The target is a DUF732 domain-containing protein from Mycobacteriaceae.

Target sequence: MAVSLGVLTGAQPAWADMTQEDYKFLTTLESIGWTIHDPAVLISQGHMVCNEGLAHGVSWLEMRSTLMGYGYSRDDASLLIHNAVLAYCPTYSHVSDEIYEDLMGGGR

Starting binder: MDIFRVNLEPLRELLKTTDEKTALQYIKYSVRYRLKRLAEQSDIISEEEAEEAAREFAERIDELAREGLSLEEIYRRVMEEARERYFR

Every structure and binding effect here is a model's prediction, and none is an experimental measurement.

## Round 1: T17Y/Y29F

We begin with T17Y/Y29F in the binder, and the modelled interface deteriorates sharply. On helix 1, the new tyrosine still touches target K24 but lacks T17's backbone hydrogen bond to it. On helix 2, F29 stays against target I32, L79, H82, Y100 and L103, while losing touch with M104. Either swap could be responsible. The starting design remains the parent, the best design so far, on which we build.

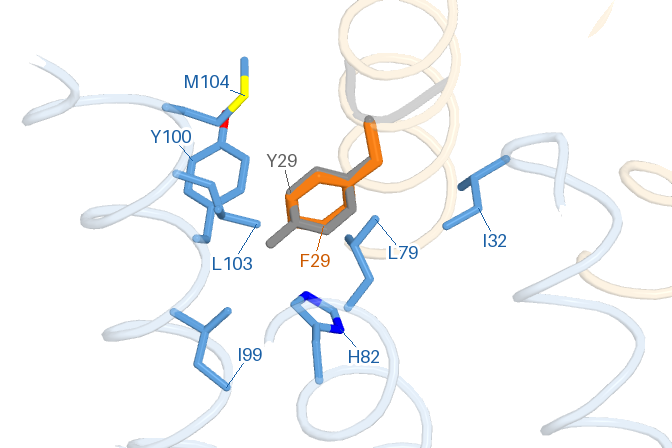
Y29F, with the old side chain in gray, the new one in orange, and target residues including I32, H82 and Y100 in blue. In every panel, a dashed line is a polar contact in that particular model; only those that persist from model to model count as bonds in the text.

## Round 2: A54D

With A54D, the design is predicted to bind far more weakly. A54, on helix 3, only grazes target M104, and the aspartate finds no lasting partner. Yet the binder shifts, so K21 loses its salt bridge to target D97 and K28 loses its hold on target Y100. Perhaps a charge here disturbs how the helices sit together. We keep the alanine.

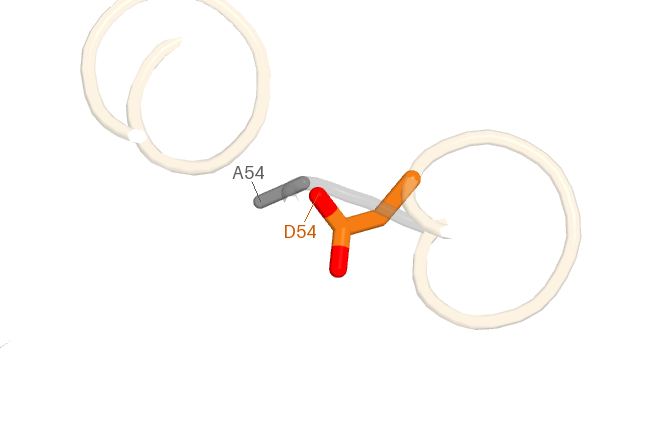
A54D, with no target residue near enough to be drawn.

## Round 3: Y29W/R55Y

Y29W/R55Y is expected to hurt badly. The model can no longer place the binder reliably, so we have no new contacts to inspect. In the parent, Y29 nestles into the largely hydrophobic target patch around L79 and Y100, whereas R55 on helix 3 just brushes target M104. Tryptophan may be too bulky for that patch, although we cannot separate the swaps. Both are dropped.

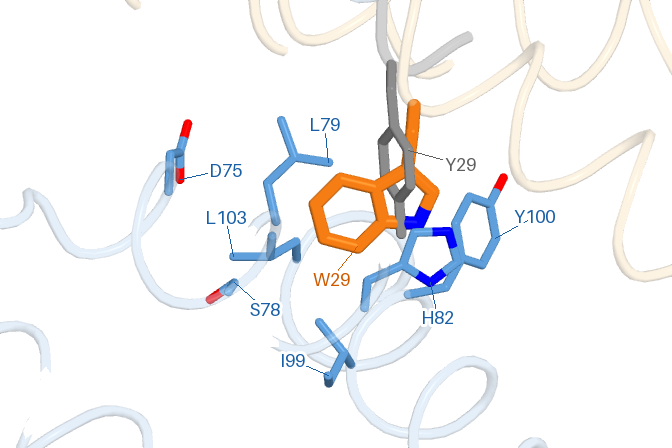
Y29W among target residues including L79, H82, Y100 and L103.

## Round 4: Y33H/E51Y

Next comes Y33H/E51Y, and the modelled interface improves. On helix 2, Y33 lies against target I32, G33 and W34. The smaller histidine gives up W34 but forms a hydrogen bond to the backbone of G33.

On helix 3, E51 holds a negative charge near target D75, and the neutral tyrosine that replaces it makes only glancing contact. Relief of that repulsion and the new hydrogen bond are both plausible contributors. This design becomes the parent.

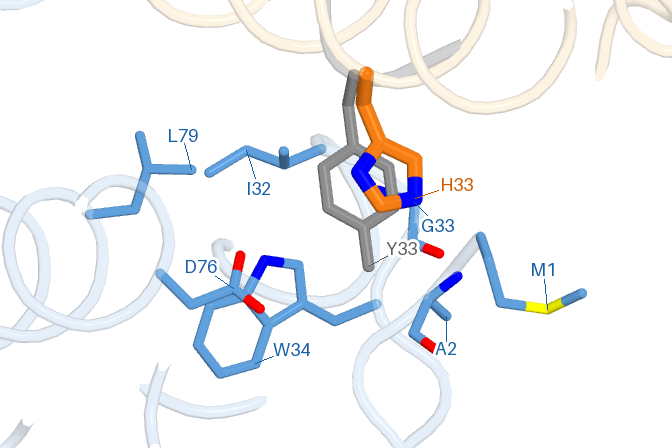
Y33H beside target residues including I32, G33 and W34.

## Round 5: Y29L

Y29L on its own is expected to give a weaker binder. Leucine still meets target H82, Y100, L103 and M104, but no longer reaches I32 or L79. Elsewhere, the hydrogen bonds from binder K28 to target Y100 and from binder H33 to target G33 disappear. Being hydrophobic is apparently not enough here, and tyrosine's reach and shape probably matter too. The parent stands.

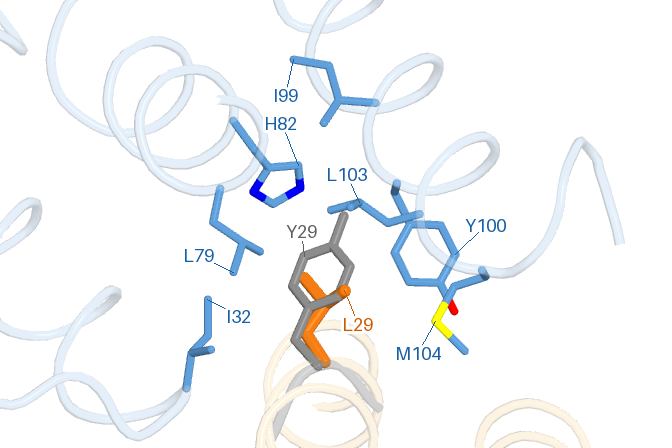
Y29L with target residues including I32, L79, H82 and Y100.

## Round 6: L14A/Q25R

The L14A/Q25R variant is predicted to bind more tightly. On helix 1, alanine preserves leucine's contact with target T28. On helix 2, arginine rests against target Y100 as glutamine does, and adds a salt bridge to target D97.

Binder E13 also picks up target Y23 and T27, while helix 2 gives up some packing, notably against target L86. The salt bridge is an attractive explanation, but the smaller residue at 14 might also let helix 1 settle differently. We carry both swaps forward.

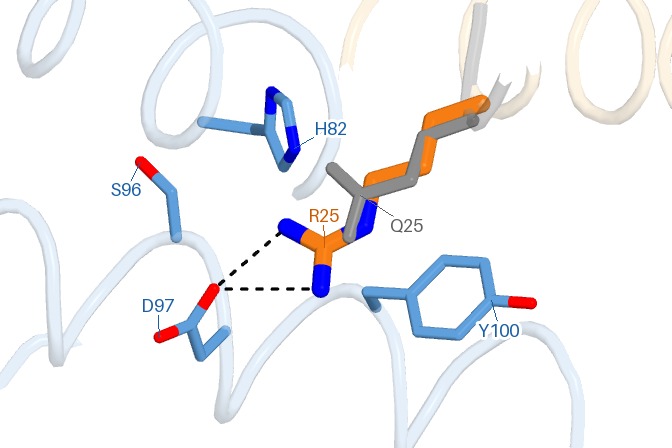
Q25R with target H82, S96, D97 and Y100.

## Round 7: E13R/R25A

Under E13R/R25A, the modelled interface deteriorates. On helix 1, position 13 stays against target T27 and trades a hydrogen bond to target Y23 for a salt bridge with target E30. Alanine at 25 still touches target Y100 but cannot pair with D97. This fits a useful role for R25's charge, though the trade at 13 may also cost something. Neither swap is kept.

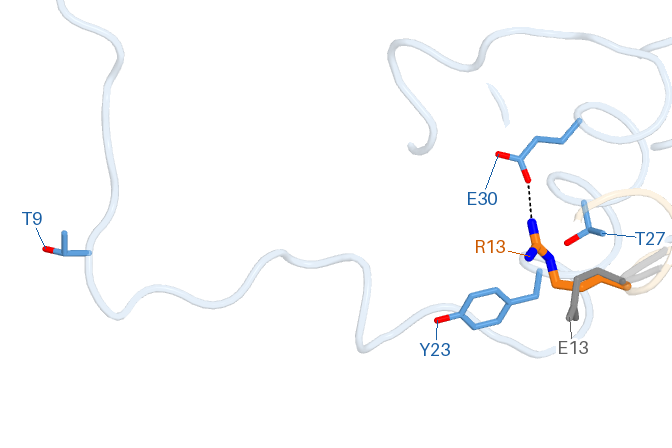
E13R with target T9, Y23, T27 and E30.

## Round 8: L11F

L11F leaves predicted binding essentially unchanged. L11, on helix 1, hardly reaches target S31, whereas the phenylalanine ring settles against it. Binder Y75, on helix 4, also gains a hydrogen bond to the S31 backbone. These added contacts bring no clear benefit, so the parent keeps its leucine.

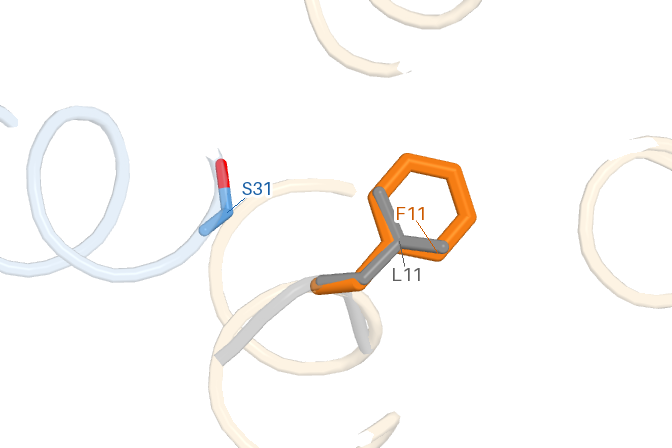
L11F next to target S31.

## Round 9: S30D/A54Y

With S30D/A54Y, we expect a much weaker binder. In the parent, S30 on helix 2 sits against target I32, and A54 lies near target M104. The variant docks in a different way, with D30 hydrogen-bonded to target Y100 and Y54 against target T28 and S31. A carboxylate beside hydrophobic I32, a large ring at 54, or both may make the original arrangement unfavorable. We discard the pair.

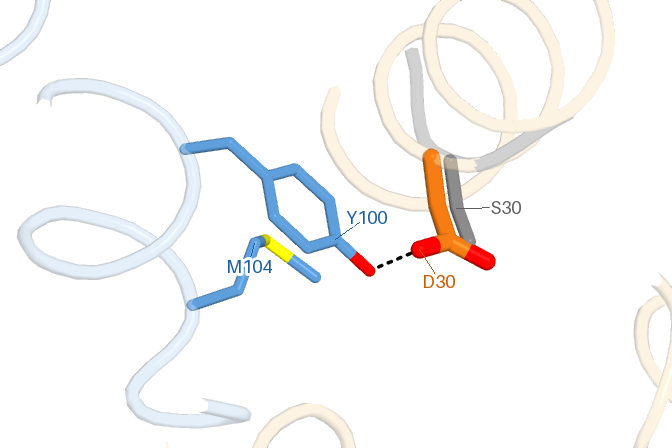
S30D with target Y100 and M104, the old binder overlaid on the new pose.

## Round 10: Y26R/Y29A

Y26R/Y29A is expected to hurt severely. In the parent, these helix 2 tyrosines cover adjoining surfaces: Y26 lies on target T28 and I32, while Y29 fills the patch around target L79 and hydrogen-bonds to H82. With both replaced, no dependable binding arrangement emerges. Losing so much aromatic packing is a likely cause, though we cannot apportion it. Both tyrosines stay.

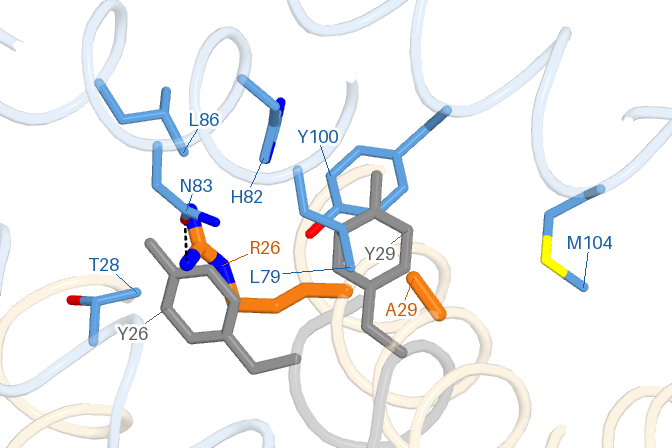
Y26R/Y29A with target residues including T28, L79, H82, N83 and Y100.

## Round 11: Y29L/R32F

For Y29L/R32F, the modelled interface deteriorates greatly. L29 retains only target H82 and Y100, without the hydrogen bond. Further along helix 2, R32 forms a salt bridge with target D75 and a hydrogen bond to the backbone of target L103. Phenylalanine can do neither, and simply leans on L103 and M104.

The binder shifts, and E13 lets go of target Y23 and T27. New contacts from binder H33 and R34 apparently cannot compensate, and we stay with the parent.

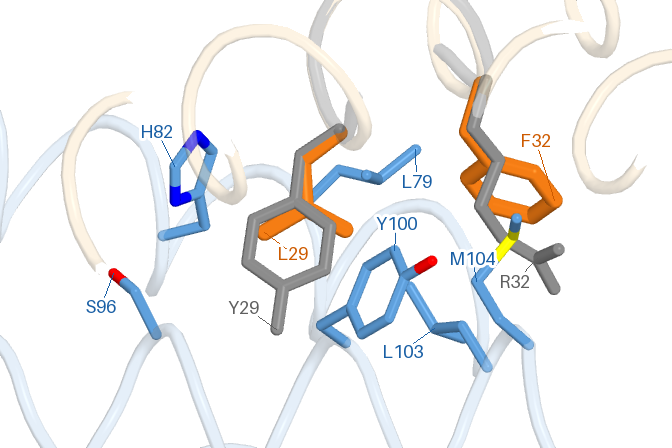
Y29L/R32F with target residues including H82, Y100, L103 and M104, the old binder overlaid on the new pose.

## Round 12: L11Y

Now we take L11Y, which is expected to help. Tyrosine turns leucine's marginal contact with target S31 into proper packing, and binder Y75 gains a hydrogen bond to the S31 backbone. Phenylalanine makes the same contacts in round 8, so they do not explain why tyrosine does better. Its hydroxyl might simply suit a partly exposed site. L11Y joins the parent.

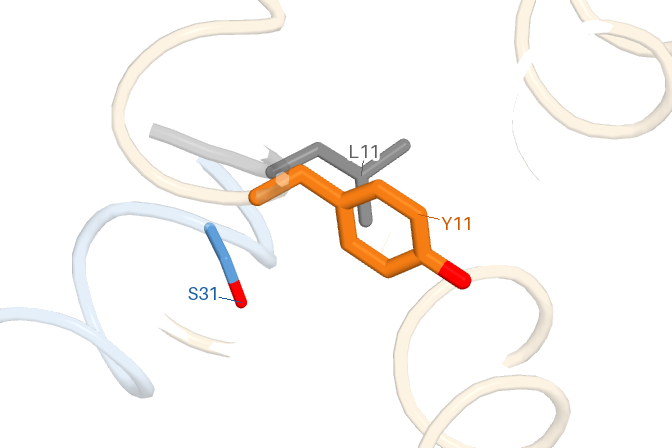
L11Y next to target S31.

## Round 13: R32P

The R32P variant is predicted to bind much more weakly, and the model finds no convincing placement for it. R32 sits near the like charge of target R74, but it also engages target D75 and L103. Proline cannot supply those polar interactions and, lacking a backbone amide hydrogen, probably distorts helix 2 as well. We retain the arginine.

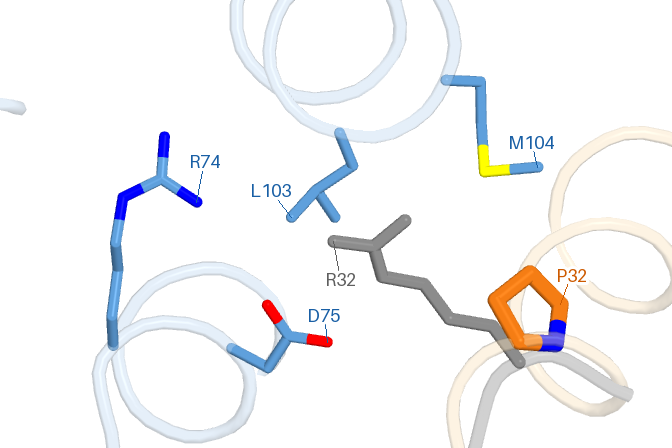
R32P with target R74, D75, L103 and M104, the variant overlaid on the parent's pose.

## Round 14: P10A/Y29L

P10A/Y29L is expected to be a weaker binder than its parent. On helix 1, alanine keeps proline's contacts with target E30 and S31 and adds T27. This time L29 reaches target I32 and L79 but loses H82, hydrogen bond included. Binder Y26 and K28 also lose their hydrogen bonds to target N83 and Y100, respectively. Leucine again seems to cover only part of tyrosine's site, although P10A's own effect is unknown. The parent is unchanged.

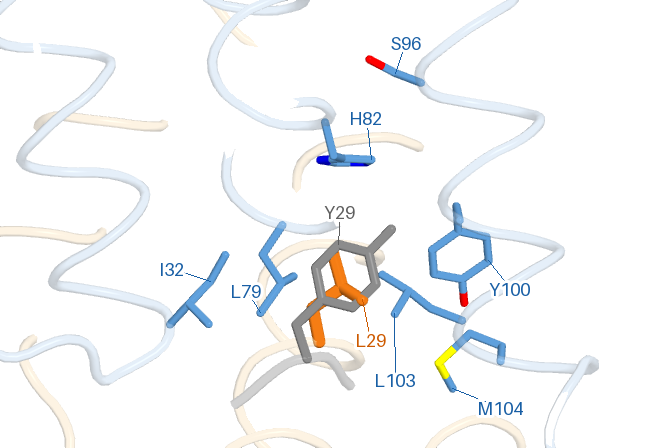
Y29L with target residues including I32, L79, H82 and L103.

## Round 15: S30I

With S30I, the modelled interface deteriorates. Isoleucine keeps serine's contact with target I32 and extends to target S31. At the same time, binder Y11 loses its packing on S31, and binder Y75 loses its hydrogen bond there. The branched side chain appears to crowd out its neighbors, so serine stays.

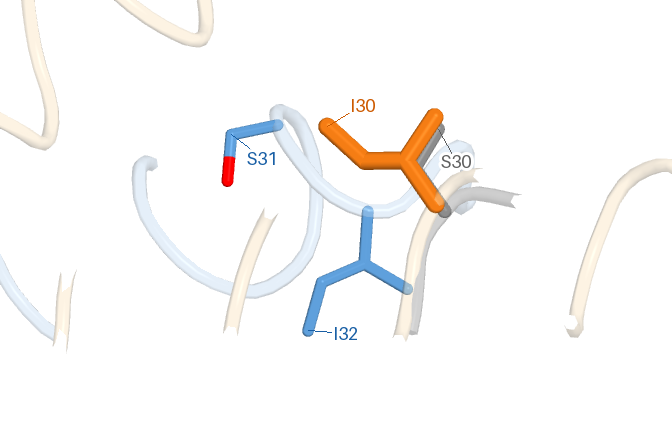
S30I beside target S31 and I32.

## Round 16: T18M/R32L

T18M/R32L is expected to hurt. T18, in the loop after helix 1, has no stable target partner, and methionine only skims target T28 and L86. Leucine at 32 touches target M104 and avoids the repulsion from R74, but forfeits the D75 salt bridge and the L103 hydrogen bond.

Binder Y51 gains a hydrogen bond to target D75, while binder T17 loses its own to target K24. Losing arginine's polar interactions is a plausible cause, though T18M may contribute. We keep neither swap.

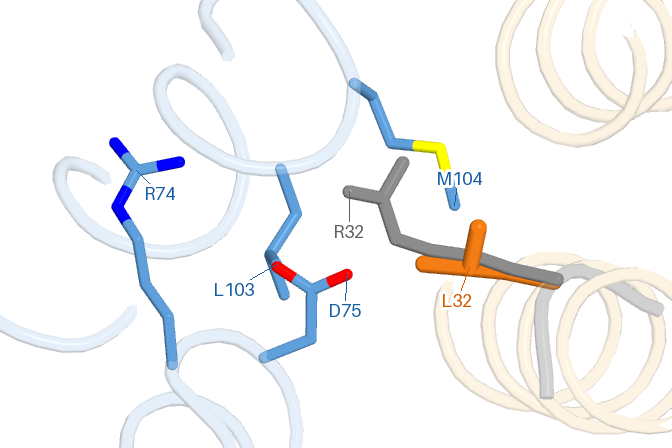
R32L with target R74, D75, L103 and M104.

## The resulting design

The best design is the one from round 12, carrying L11Y/L14A/Q25R/Y33H/E51Y. It is predicted to bind far more tightly than the starting binder, and its interface is modelled with confidence.

Final binder: MDIFRVNLEPYREALKTTDEKTALRYIKYSVRHRLKRLAEQSDIISEEEAYEAAREFAERIDELAREGLSLEEIYRRVMEEARERYFR

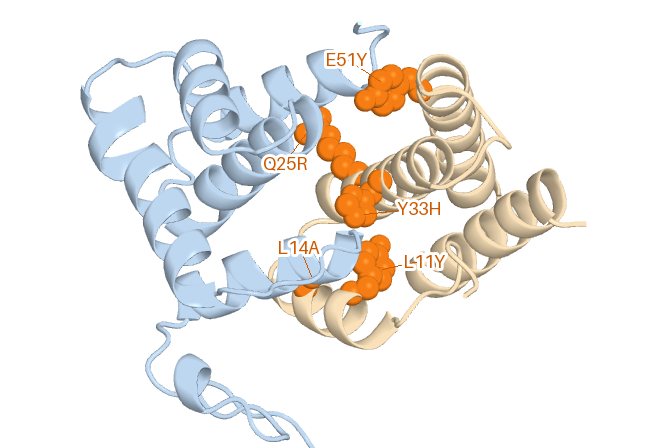
The whole final complex, with the target in pale blue, the binder in pale orange, and side chains that differ from the start as orange spheres.

## What this target wants

The predictions favor an interface carried by binder helix 2. At its center is Y29, spanning target I32, L79, Y100 and L103 and hydrogen-bonding to H82, with Y26 alongside on target T28, I32 and N83. Long, positive side chains flank these tyrosines: K21 and R25 pair with target D97, and R32 with target D75. Every variant that replaces Y29 or R32 fares worse, although most carry another swap too.

Around target S31 and I32, the models prefer tyrosine at binder position 11 and a small serine at 30. Alanine at 14, histidine at 33 and an uncharged tyrosine at 51 belong to the favored design, but like R25, each arrives as half of a pair.

The predictions argue against proline at 32, aspartate at 54 and bulk at 30, and more tentatively against negative charge at 30 or facing target D75. They favor adding contacts at the rim only where the central tyrosines and their charged neighbors stay in place.